User: The target is an NYN domain-containing protein from Bacillus sp. UMB0728.

Target sequence: MGGFRMKKRAAILIDEMNAIKQIHKLGIEGINPWKVFFQTVEKIYINKPTDYRFYGAVISKSLDPERNRKRSRFFNRLSRDGIKVKEGFVVLDHKGALVEKGVDVQLSLDLLELSLKGFDEVIVFSADGDLVPAVHRAQRNGTIVKAILSKNVPAGHLSEAVDEIIRLEDVISHIPSDHKSVRQKKIPNNYKECGVA

Starting antibody Fv: VH: QVQLVQSGAEVKKPGASVKLSCKASGYTFTSYFMNWVRQAPGQGLEWIGRINPKTGFKSYAQKFQGRATLTADESTSTAYMELSSLRSEDTAVYFCARTEKGDYTFFIAYWGQGTLVTVSS VL: DIQMTQSPSSLSASVGDRVTITCRASQSIILRLNWYQQKPGKAPKLLIYAASNLASGVPSRFSGSGSGTDFTLTISSLQPEDFATYYCQQSLTVSRTFGQGTKVEIK

Co-folded model of the target and the binder:
């Protein structure tokens, strides 16, 4: 440490499923491209070299080849934008429902890894209280951990553990409207609308 | 019902250290960050740092890095601030103050009564 | 550190006056600004958080406005108990910083 300053570094980790649930409660269908969201957070809250990471699951080709192709194309677009994509997977549970696996574990491991690499701060877009042990471990390694959270979503234990909260509503207000699609009200068949998912 | 009760006034010589205490009651001590803020006579407020009592994680203003040490004892619900290498300009009232977490906004809401530290030769 | 500059440093006013205090941040702090009132010999008291939200028990004659770098505290009709020093404080960064204070004195 003597005569050298450590290079200041930050990261933004987005848990897709948790993030989208929060964004939907604000009446917004999606953010396109996600790079704009990362850049907005970096510009306003960080202002230093920032690693962008996106955590999402993909269904296997054997379960649904068309969804697999669509998700893979989406993830490839993120990668072309300089976003490091971390893939989980989808399985069937004992009731036959589709369940996302591996995303939370990868995010938690990455949070710990980044803290061991000496990152100054990590921002997590998730409301998942299961992250709290990883948050505490990163903090003990000297990393500031912040969460992006909406007022509309109770976060509980995670909000108690982090060093600061970044209000999702504030980030969204700084994203140009042509990058935010408005959620459509559910419309009866005689009024419908968007026929494509 | 939240109460923060601070230790009594201190008189110190330059070069000494002081350790101040802040006893919390009326809430779950480990659920909220504890801040320390000082105010020199006739001067404004100056944030020193804060501690997460649950994890022991601390953050300091740059001016106090290396001189201030924050600790917390969960078993007694007491936060401590130690300031070393005292100078006359460290003469101030030192407040402990609890962070409040309303509406995902962190702000300092509950203050102790303050402890006067006087540094004089 | 983000520098917070208040104006004026002091002012004299009469009971019933409208009082306006400004606070400027050295960079955007969005809405992450708090206002405190302090009377001599007492700890500070929170008035406003997140630029415009009244803290519990604070009279409605107090209001806050602004965003980005420029913020205002307004007392619509000054009362005898409002003669005090007022501080703004940014909460964007972990390292909190206060303005230098504005003393409101009786004319």
């Amino acid at each position: 440490m003597g005569g050298f300053r450590m290079k200041k570094r930050a990261a933004i980790l987005i848990d897709e499923m948790n993030a989208i649930k929060q964004i939907h409660k604000l009446g917004i269908e999606g953010i396109n491209p996600w790079k704009v969201f990362f850049q907005t957070v970096e510009k306003i809250y960080i202002n230093k070299p920032t690693d962008y990471r996106f955590y999402g699951a993909v269904i296997s080709k054997s379960l649904d080849p068309e969804r697999n192709r669509k998700r893979s194309r989406f993830f490839n677009r993120l990668s072309r934008d300089g976003i490091k994509v971390k893939e989980g997977f989808v399985v069937l549970d004992h009731k036959g429902a589709l369940v996302e696996k591996g995303v939370d574990v990868q995010l938690s491991l990455d949070l710990l890894e980044l803290s061991l690499k000496g990152f100054d701060e990590v921002i997590v877009f998730s409301a998942d209280g299961d992250l709290v042990p990883a948050v505490h471990r990163a903090q003990r390694n000297g990393t500031i951990v912040k969460a992006i959270l909406s007022k509309n979503v109770p976060a509980g234990h995670l909000s108690e553990a982090v060093d600061e909260i970044i209000r999702l509503e504030d980030v969204i207000s700084h994203i140009p409207s042509d990058h935010k699609s408005v959620r459509q009200k559910k419309i009866p068949n005689n009024y419908k609308e968007c026929g494509v998912a | 019902q939240v109460q923060l009760v601070q230790s009594g006034a201190e008189v110190k010589k330059p070069g000494a250290s002081v350790k101040l205490s802040c006893k919390a009651s009326g809430y779950t001590f480990t659920s909220y960050f504890m801040n320390w803020v000082r105010q020199a006579p006739g001067q404004g407020l100056e944030w020193i740092g804060r501690i997460n009592p649950k994890t022991g994680f601390k953050s300091y203003a740059q001016k106090f890095q290396g001189r201030a040490t924050l600790t917390a004892d969960e078993s007694t619900s007491t936060a401590y601030m130690e300031l070393s290498s005292l100078r006359s300009e460290d003469t101030a009232v030192y407040f402990c103050a609890r962070t409040e977490k309303g509406d995902y906004t962190f702000f300092i809401a509950y203050w102790g009564q303050g402890t006067l530290v006087t540094v004089s030769s | 550190d983000i520098q917070m500059t208040q104006s004026p440093s002091s002012l004299s006013a009469s009971v019933g006056d409208r009082v306006t205090i400004t606070c400027r941040a050295s960079q955007s702090i969005i809405l992450r600004l708090n206002w405190y009132q302090q009377k001599p010999g007492k700890a500070p008291k929170l008035l406003i958080y997140a630029a415009s939200n009244l803290a519990s028990g604070v009279p409605s004659r107090f209001s806050g406005s602004g965003s980005g770098t420029d913020f205002t505290l307004t007392i619509s009709s000054l009362q005898p108990e409002d003669f005090a020093t007022y501080y703004c404080q940014q909460s964007l960064t972990v390292s909190r910083t206060f303005g230098q204070g504005t003393k409101v004195e009786i004319k």

Reply: All structures and binding changes here are computed, not measured, and reflect how a structure prediction model rates each variant's interface.

User: Numbering each chain sequentially, what do heavy F33Y, F57W, D103L and Y104S do together?

Reply: They are predicted to destabilize the complex greatly, so the starting design remains the reference. There, heavy Phe33 and Phe57 meet target Asp163, while heavy Asp103 and Tyr104 lie against target Lys151. The variant has no reliable placement, and no single mutation can be blamed.

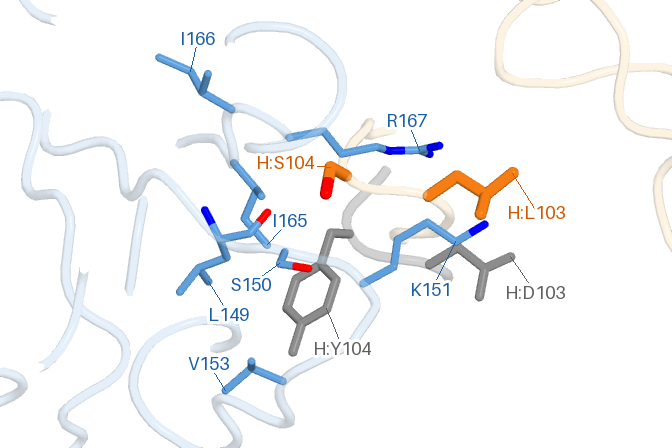
Heavy Y104S and D103L overlaid on the earlier pose near target Lys151, Ile165 and Arg167, with old side chains gray, new ones orange and target residues blue. These views use one predicted model apiece and draw its polar contacts as dashes; the description keeps to bonds found in a majority of the models.

User: What about heavy D103E alone?

Reply: It is expected to hurt badly and is dropped. Asp103, in CDR-H3, touches target Lys151 and hydrogen-bonds through its backbone to target Arg167. Glutamate keeps the charge, yet no dependable pose emerges, so its extra length may be the problem.

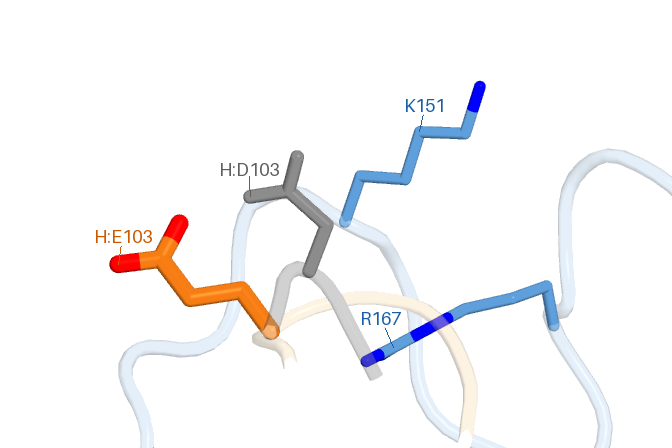
Heavy D103E beside target Lys151 and Arg167.

User: And heavy K54S?

Reply: This is a much poorer predicted binder, and the reference stands. Lys54, in CDR-H2, rests against His136 on a target helix. With serine the model cannot settle on a pose, perhaps because so short a side chain leaves the histidine uncovered.

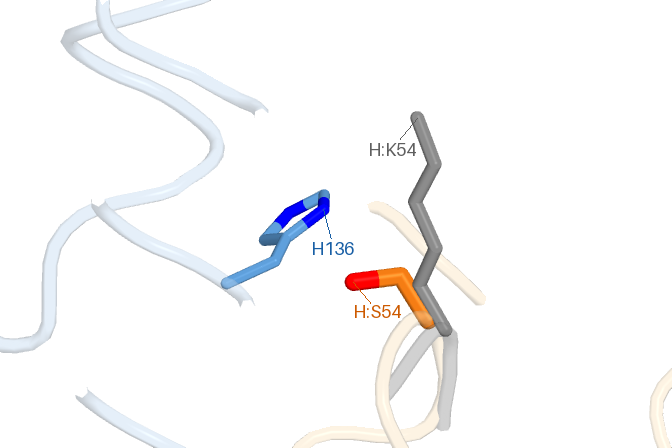
Heavy K54S beside target His136.

User: How does heavy F57A with F106K fare?

Reply: The modelled interface improves greatly, making this the new reference. In CDR-H2, Phe57 spans target Gln139, Gly142, Ile144 and Asp163, whereas alanine touches only Gln139. In CDR-H3, Phe106 lies along target Asp163, Glu164 and Ile165. Lysine keeps the Ile165 contact and hydrogen-bonds to the backbone of target Ser159, Glu160 and Val162, where carbonyls near a helix end plausibly welcome a positive charge.

Heavy Asn52 also gains a hydrogen bond to target Gln139, and heavy Lys101 a salt bridge to target Glu160. This variant alone cannot divide the credit between the mutations.

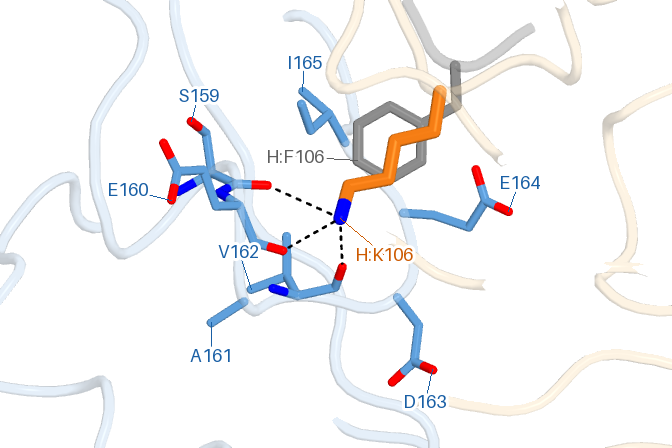
Heavy F106K against the target stretch from Ser159 to Ile165.

User: What happens with heavy N52L?

Reply: It is predicted to diminish binding sharply and is discarded. Leucine is close to asparagine in size but cannot make its hydrogen bond to target Gln139. That may be why the pose becomes uncertain.

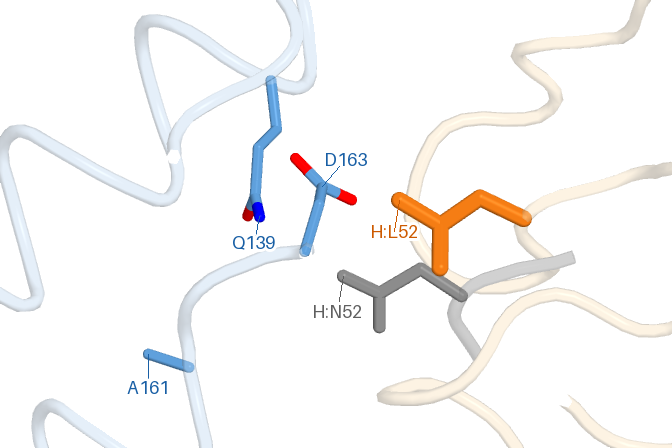
Heavy N52L near target Gln139, Ala161 and Asp163.

User: And heavy D103S?

Reply: Predicted binding is essentially unchanged, so the reference keeps aspartate. Both residues hydrogen-bond to target Arg167 through their own backbone. The charge seems dispensable, and the earlier glutamate result suggests that being short matters more.

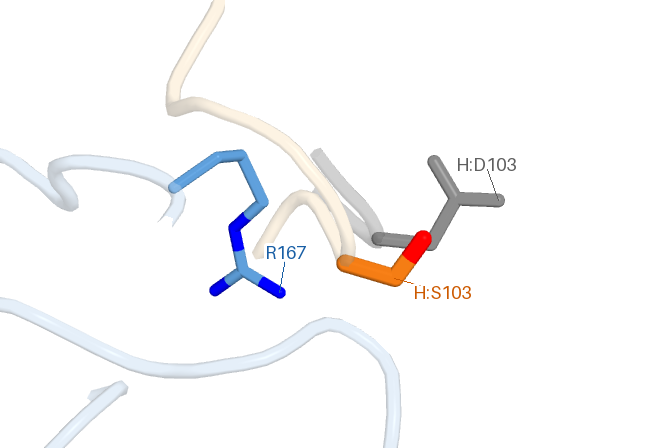
Heavy D103S beside target Arg167.

User: What does light L92F do?

Reply: It is predicted to stabilize the complex and joins the reference. Leu92, in CDR-L3, touches target Tyr45, and phenylalanine reaches Ile44 as well. The broader ring probably covers this hydrophobic helical patch better. Meanwhile, heavy Tyr104 shifts toward target Ile165, giving up its Lys151 contact and its hydrogen bonds to target Arg167 and Asp170.

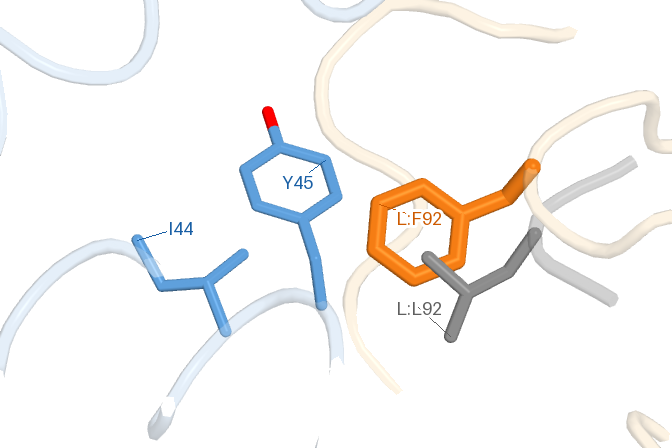
Light L92F against target Ile44 and Tyr45.

User: And light F92N at the same position?

Reply: The modelled interface deteriorates severely, so phenylalanine stays. Asparagine loses target Ile44 and only grazes Tyr45, and heavy Arg50 loses its salt bridge to target Glu164. A small polar amide appears ill suited to this patch.

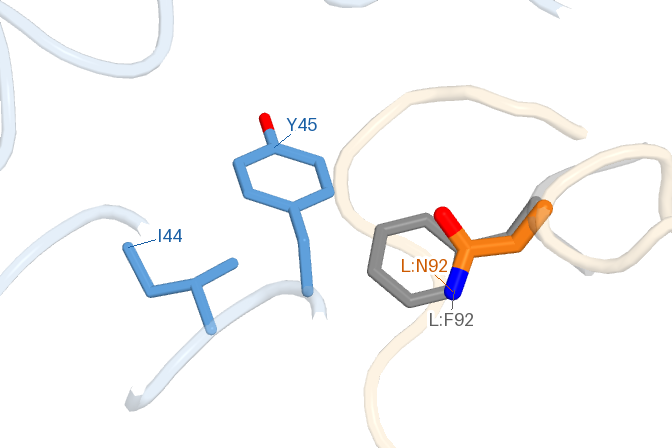
Light F92N beside target Ile44 and Tyr45.

User: How about heavy K101L with light I30L?

Reply: The pair is expected to hurt considerably and is not adopted. Heavy Lys101 forms a salt bridge with target Glu160, and light Ile30, in CDR-L1, sits against target Asp170. Leucine cannot make that bridge, but with no trustworthy pose and both residues changed, the cause stays open.

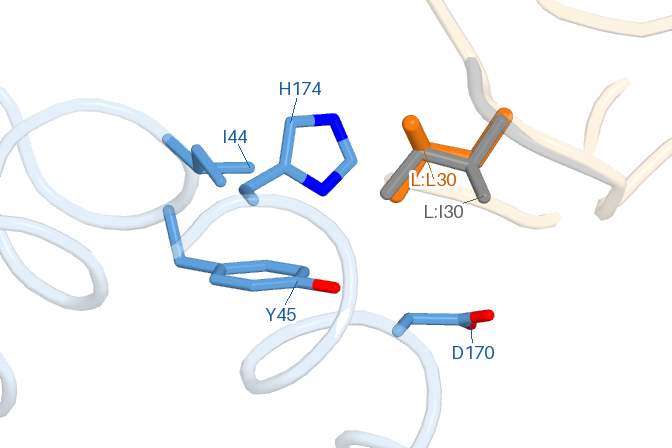
Light I30L overlaid on the earlier pose near target Ile44, Tyr45, Asp170 and His174.

User: What about light T93S?

Reply: It is a poorer predicted binder, so the reference keeps threonine. Either side chain in this CDR-L3 position only brushes target Glu164. Heavy Tyr104 trades target Ile165 for Lys151, but the direct contacts do not explain the decline.

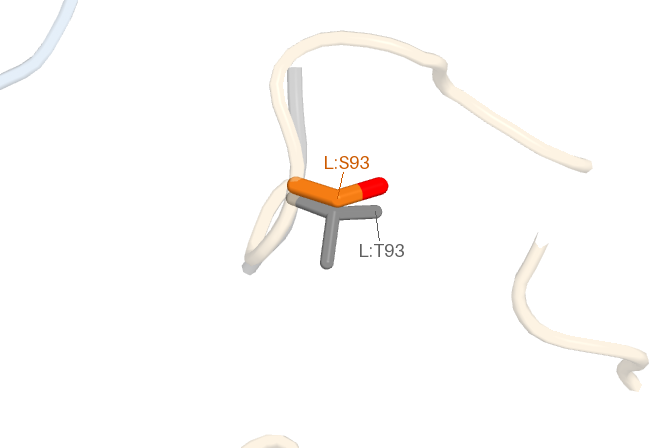
Light T93S, with no target residue close enough to be drawn.

User: And light S91I with V94L?

Reply: Together they are predicted to destabilize the complex strongly, and neither is kept. Light residue 91 remains at the fringe of target Glu164, while light Leu94 adds target Ile144 to valine's Glu164 contact. Heavy Lys54 ends up near the like-charged target Arg140, and heavy Lys106 loses Glu164. The added bulk in CDR-L3 may nudge the antibody out of position.

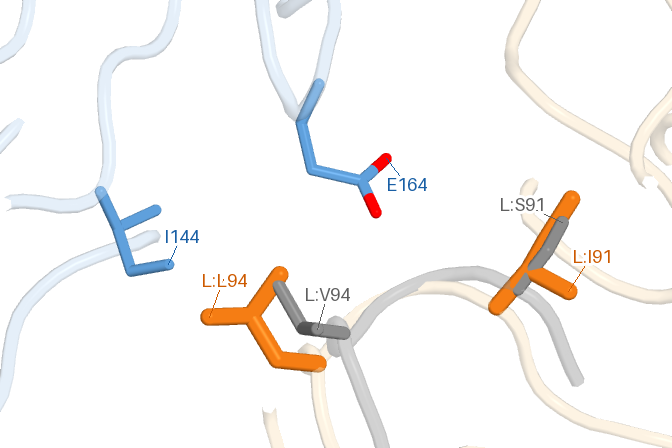
Light V94L and S91I near target Ile144 and Glu164.

User: What if heavy K106F restores the original residue?

Reply: That is predicted to diminish binding, so lysine stays. Phenylalanine still lies along target Asp163, Glu164 and Ile165, but cannot donate lysine's hydrogen bonds to the backbone of target Ser159 and Val162. Heavy Lys101 also exchanges its salt bridge with target Glu160 for a backbone hydrogen bond. This isolates a benefit of Lys106, probably from its charged tip.

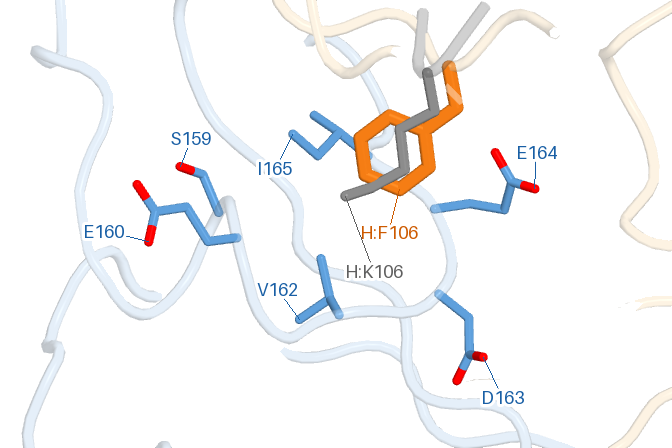
Heavy K106F near target Ser159, Glu160, Val162 and Ile165.

User: How does heavy Y104P do?

Reply: The modelled interface deteriorates drastically, and the mutation is rejected. Tyr104 leans on Ile165 and Arg167 of a target strand, while the proline variant has no credible pose. Proline removes the aromatic surface and constrains the CDR-H3 backbone, and either could matter.

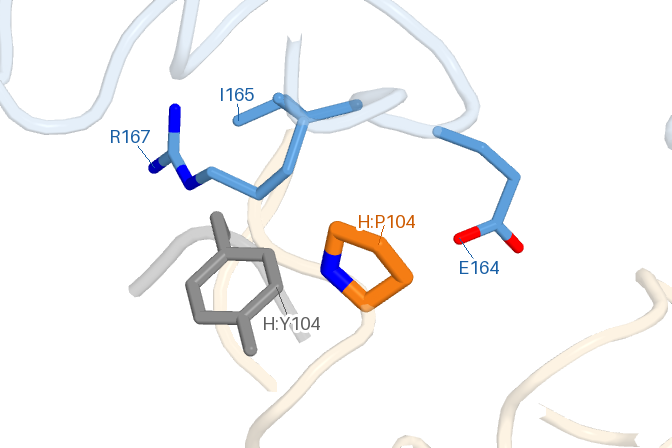
Heavy Y104P overlaid on the earlier pose near target Glu164, Ile165 and Arg167.

User: And the reversal heavy A57F?

Reply: It is a far poorer predicted binder, so alanine stays. The ring regains target Gly142, Ile144 and Asp163. However, heavy Lys54 loses its backbone hydrogen bond to target Arg140, heavy Thr55 leaves target Gln139, and heavy Lys106 leaves target Ile165. Although phenylalanine touches more of the target, it seems to keep its neighbours from seating well.

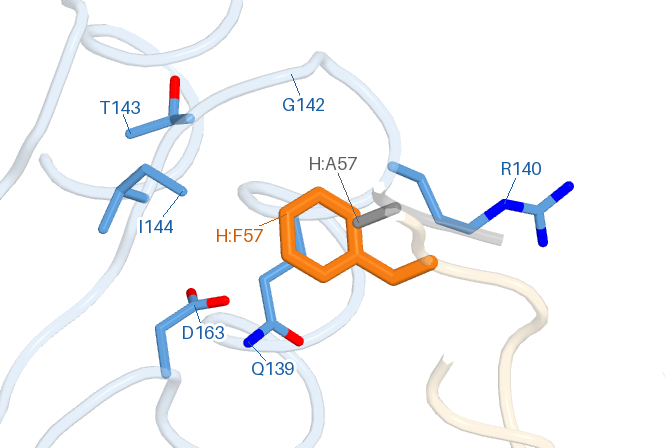
Heavy A57F near target Gln139, Arg140, Gly142, Ile144 and Asp163.

User: What about heavy K101L and G102K with light I30L and S95L?

Reply: This combination is predicted to boost binding and becomes the reference. Heavy Leu101 replaces the salt bridge to target Glu160 with close contact against Ser159, Glu160 and Ile165. Light Leu30 keeps target Asp170 and adds Tyr45. Heavy Tyr104 gains target Leu149, Lys151 and a hydrogen bond to the Val153 backbone, while heavy Lys106 loses some contact with target Val162 through Glu164.

Heavy Gly102 only skims target Ala155, and neither heavy Lys102 nor light residue 95, old or new, touches the target consistently. Since heavy K101L and light I30L fare badly as a pair, one or both added mutations apparently help indirectly, perhaps through loop shape.

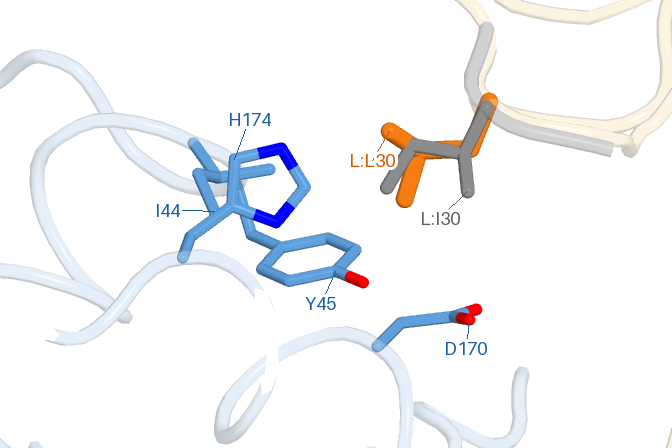
Light I30L near target Ile44, Tyr45, Asp170 and His174.

User: And heavy K54Y with A57G?

Reply: The predicted effect is about neutral, so the reference is unchanged. Like lysine, Tyr54 rests on target His136 and hydrogen-bonds through its backbone to target Arg140. Gly57 hardly reaches target Gln139, and heavy Arg50 loses its salt bridge to target Glu164. Given the serine result, position 54 may need reach more than charge, although these mutations could offset each other.

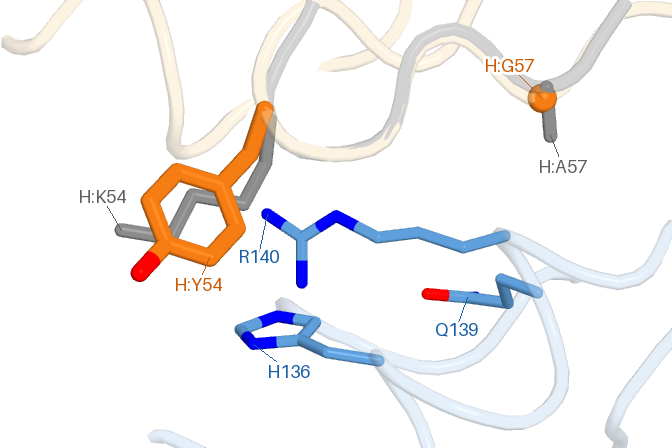
Heavy K54Y and A57G near target His136, Gln139 and Arg140.

User: Which design is best overall, and what does this target want?

Reply: The best carries heavy F57A, K101L, G102K and F106K with light I30L, L92F and S95L. It is a far better predicted binder than the start, with a confidently modelled interface.

Final sequence: VH: QVQLVQSGAEVKKPGASVKLSCKASGYTFTSYFMNWVRQAPGQGLEWIGRINPKTGAKSYAQKFQGRATLTADESTSTAYMELSSLRSEDTAVYFCARTELKDYTKFIAYWGQGTLVTVSS VL: DIQMTQSPSSLSASVGDRVTITCRASQSILLRLNWYQQKPGKAPKLLIYAASNLASGVPSRFSGSGSGTDFTLTISSLQPEDFATYYCQQSFTVLRTFGQGTKVEIK

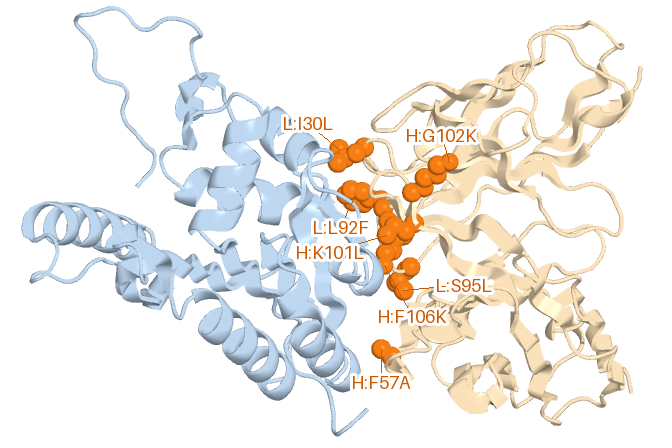
The whole final complex, with the target pale blue, the binder pale orange and side chains that differ from the start as orange spheres.

The predictions favor positive side chains along the target's acidic stretch. Heavy Lys106 bonds to the backbone of target Ser159, Glu160 and Val162, while heavy Arg50 pairs with target Asp163 and Glu164, and light Arg96 with Glu164. Light Arg32 adds a hydrogen bond to the target Ile165 backbone, though these arginines are never varied.

Against the target helix bearing His136 and Gln139, the predictions favor a hydrogen-bonding asparagine at heavy 52, a long side chain at heavy 54 and a small one at heavy 57. They also favor aromatic rings at light 92, against target Tyr45, and at heavy 104, among target Leu149, Lys151, Ile165 and Arg167. Leucines at heavy 101 and light 30 are favored only in the combination with heavy Lys102 and light Leu95.

The models argue against leucine at heavy 52, serine at heavy 54 or light 93, phenylalanine at heavy 57 or 106, glutamate at heavy 103, proline at heavy 104, asparagine at light 92, and enlarging light 91 and 94 together.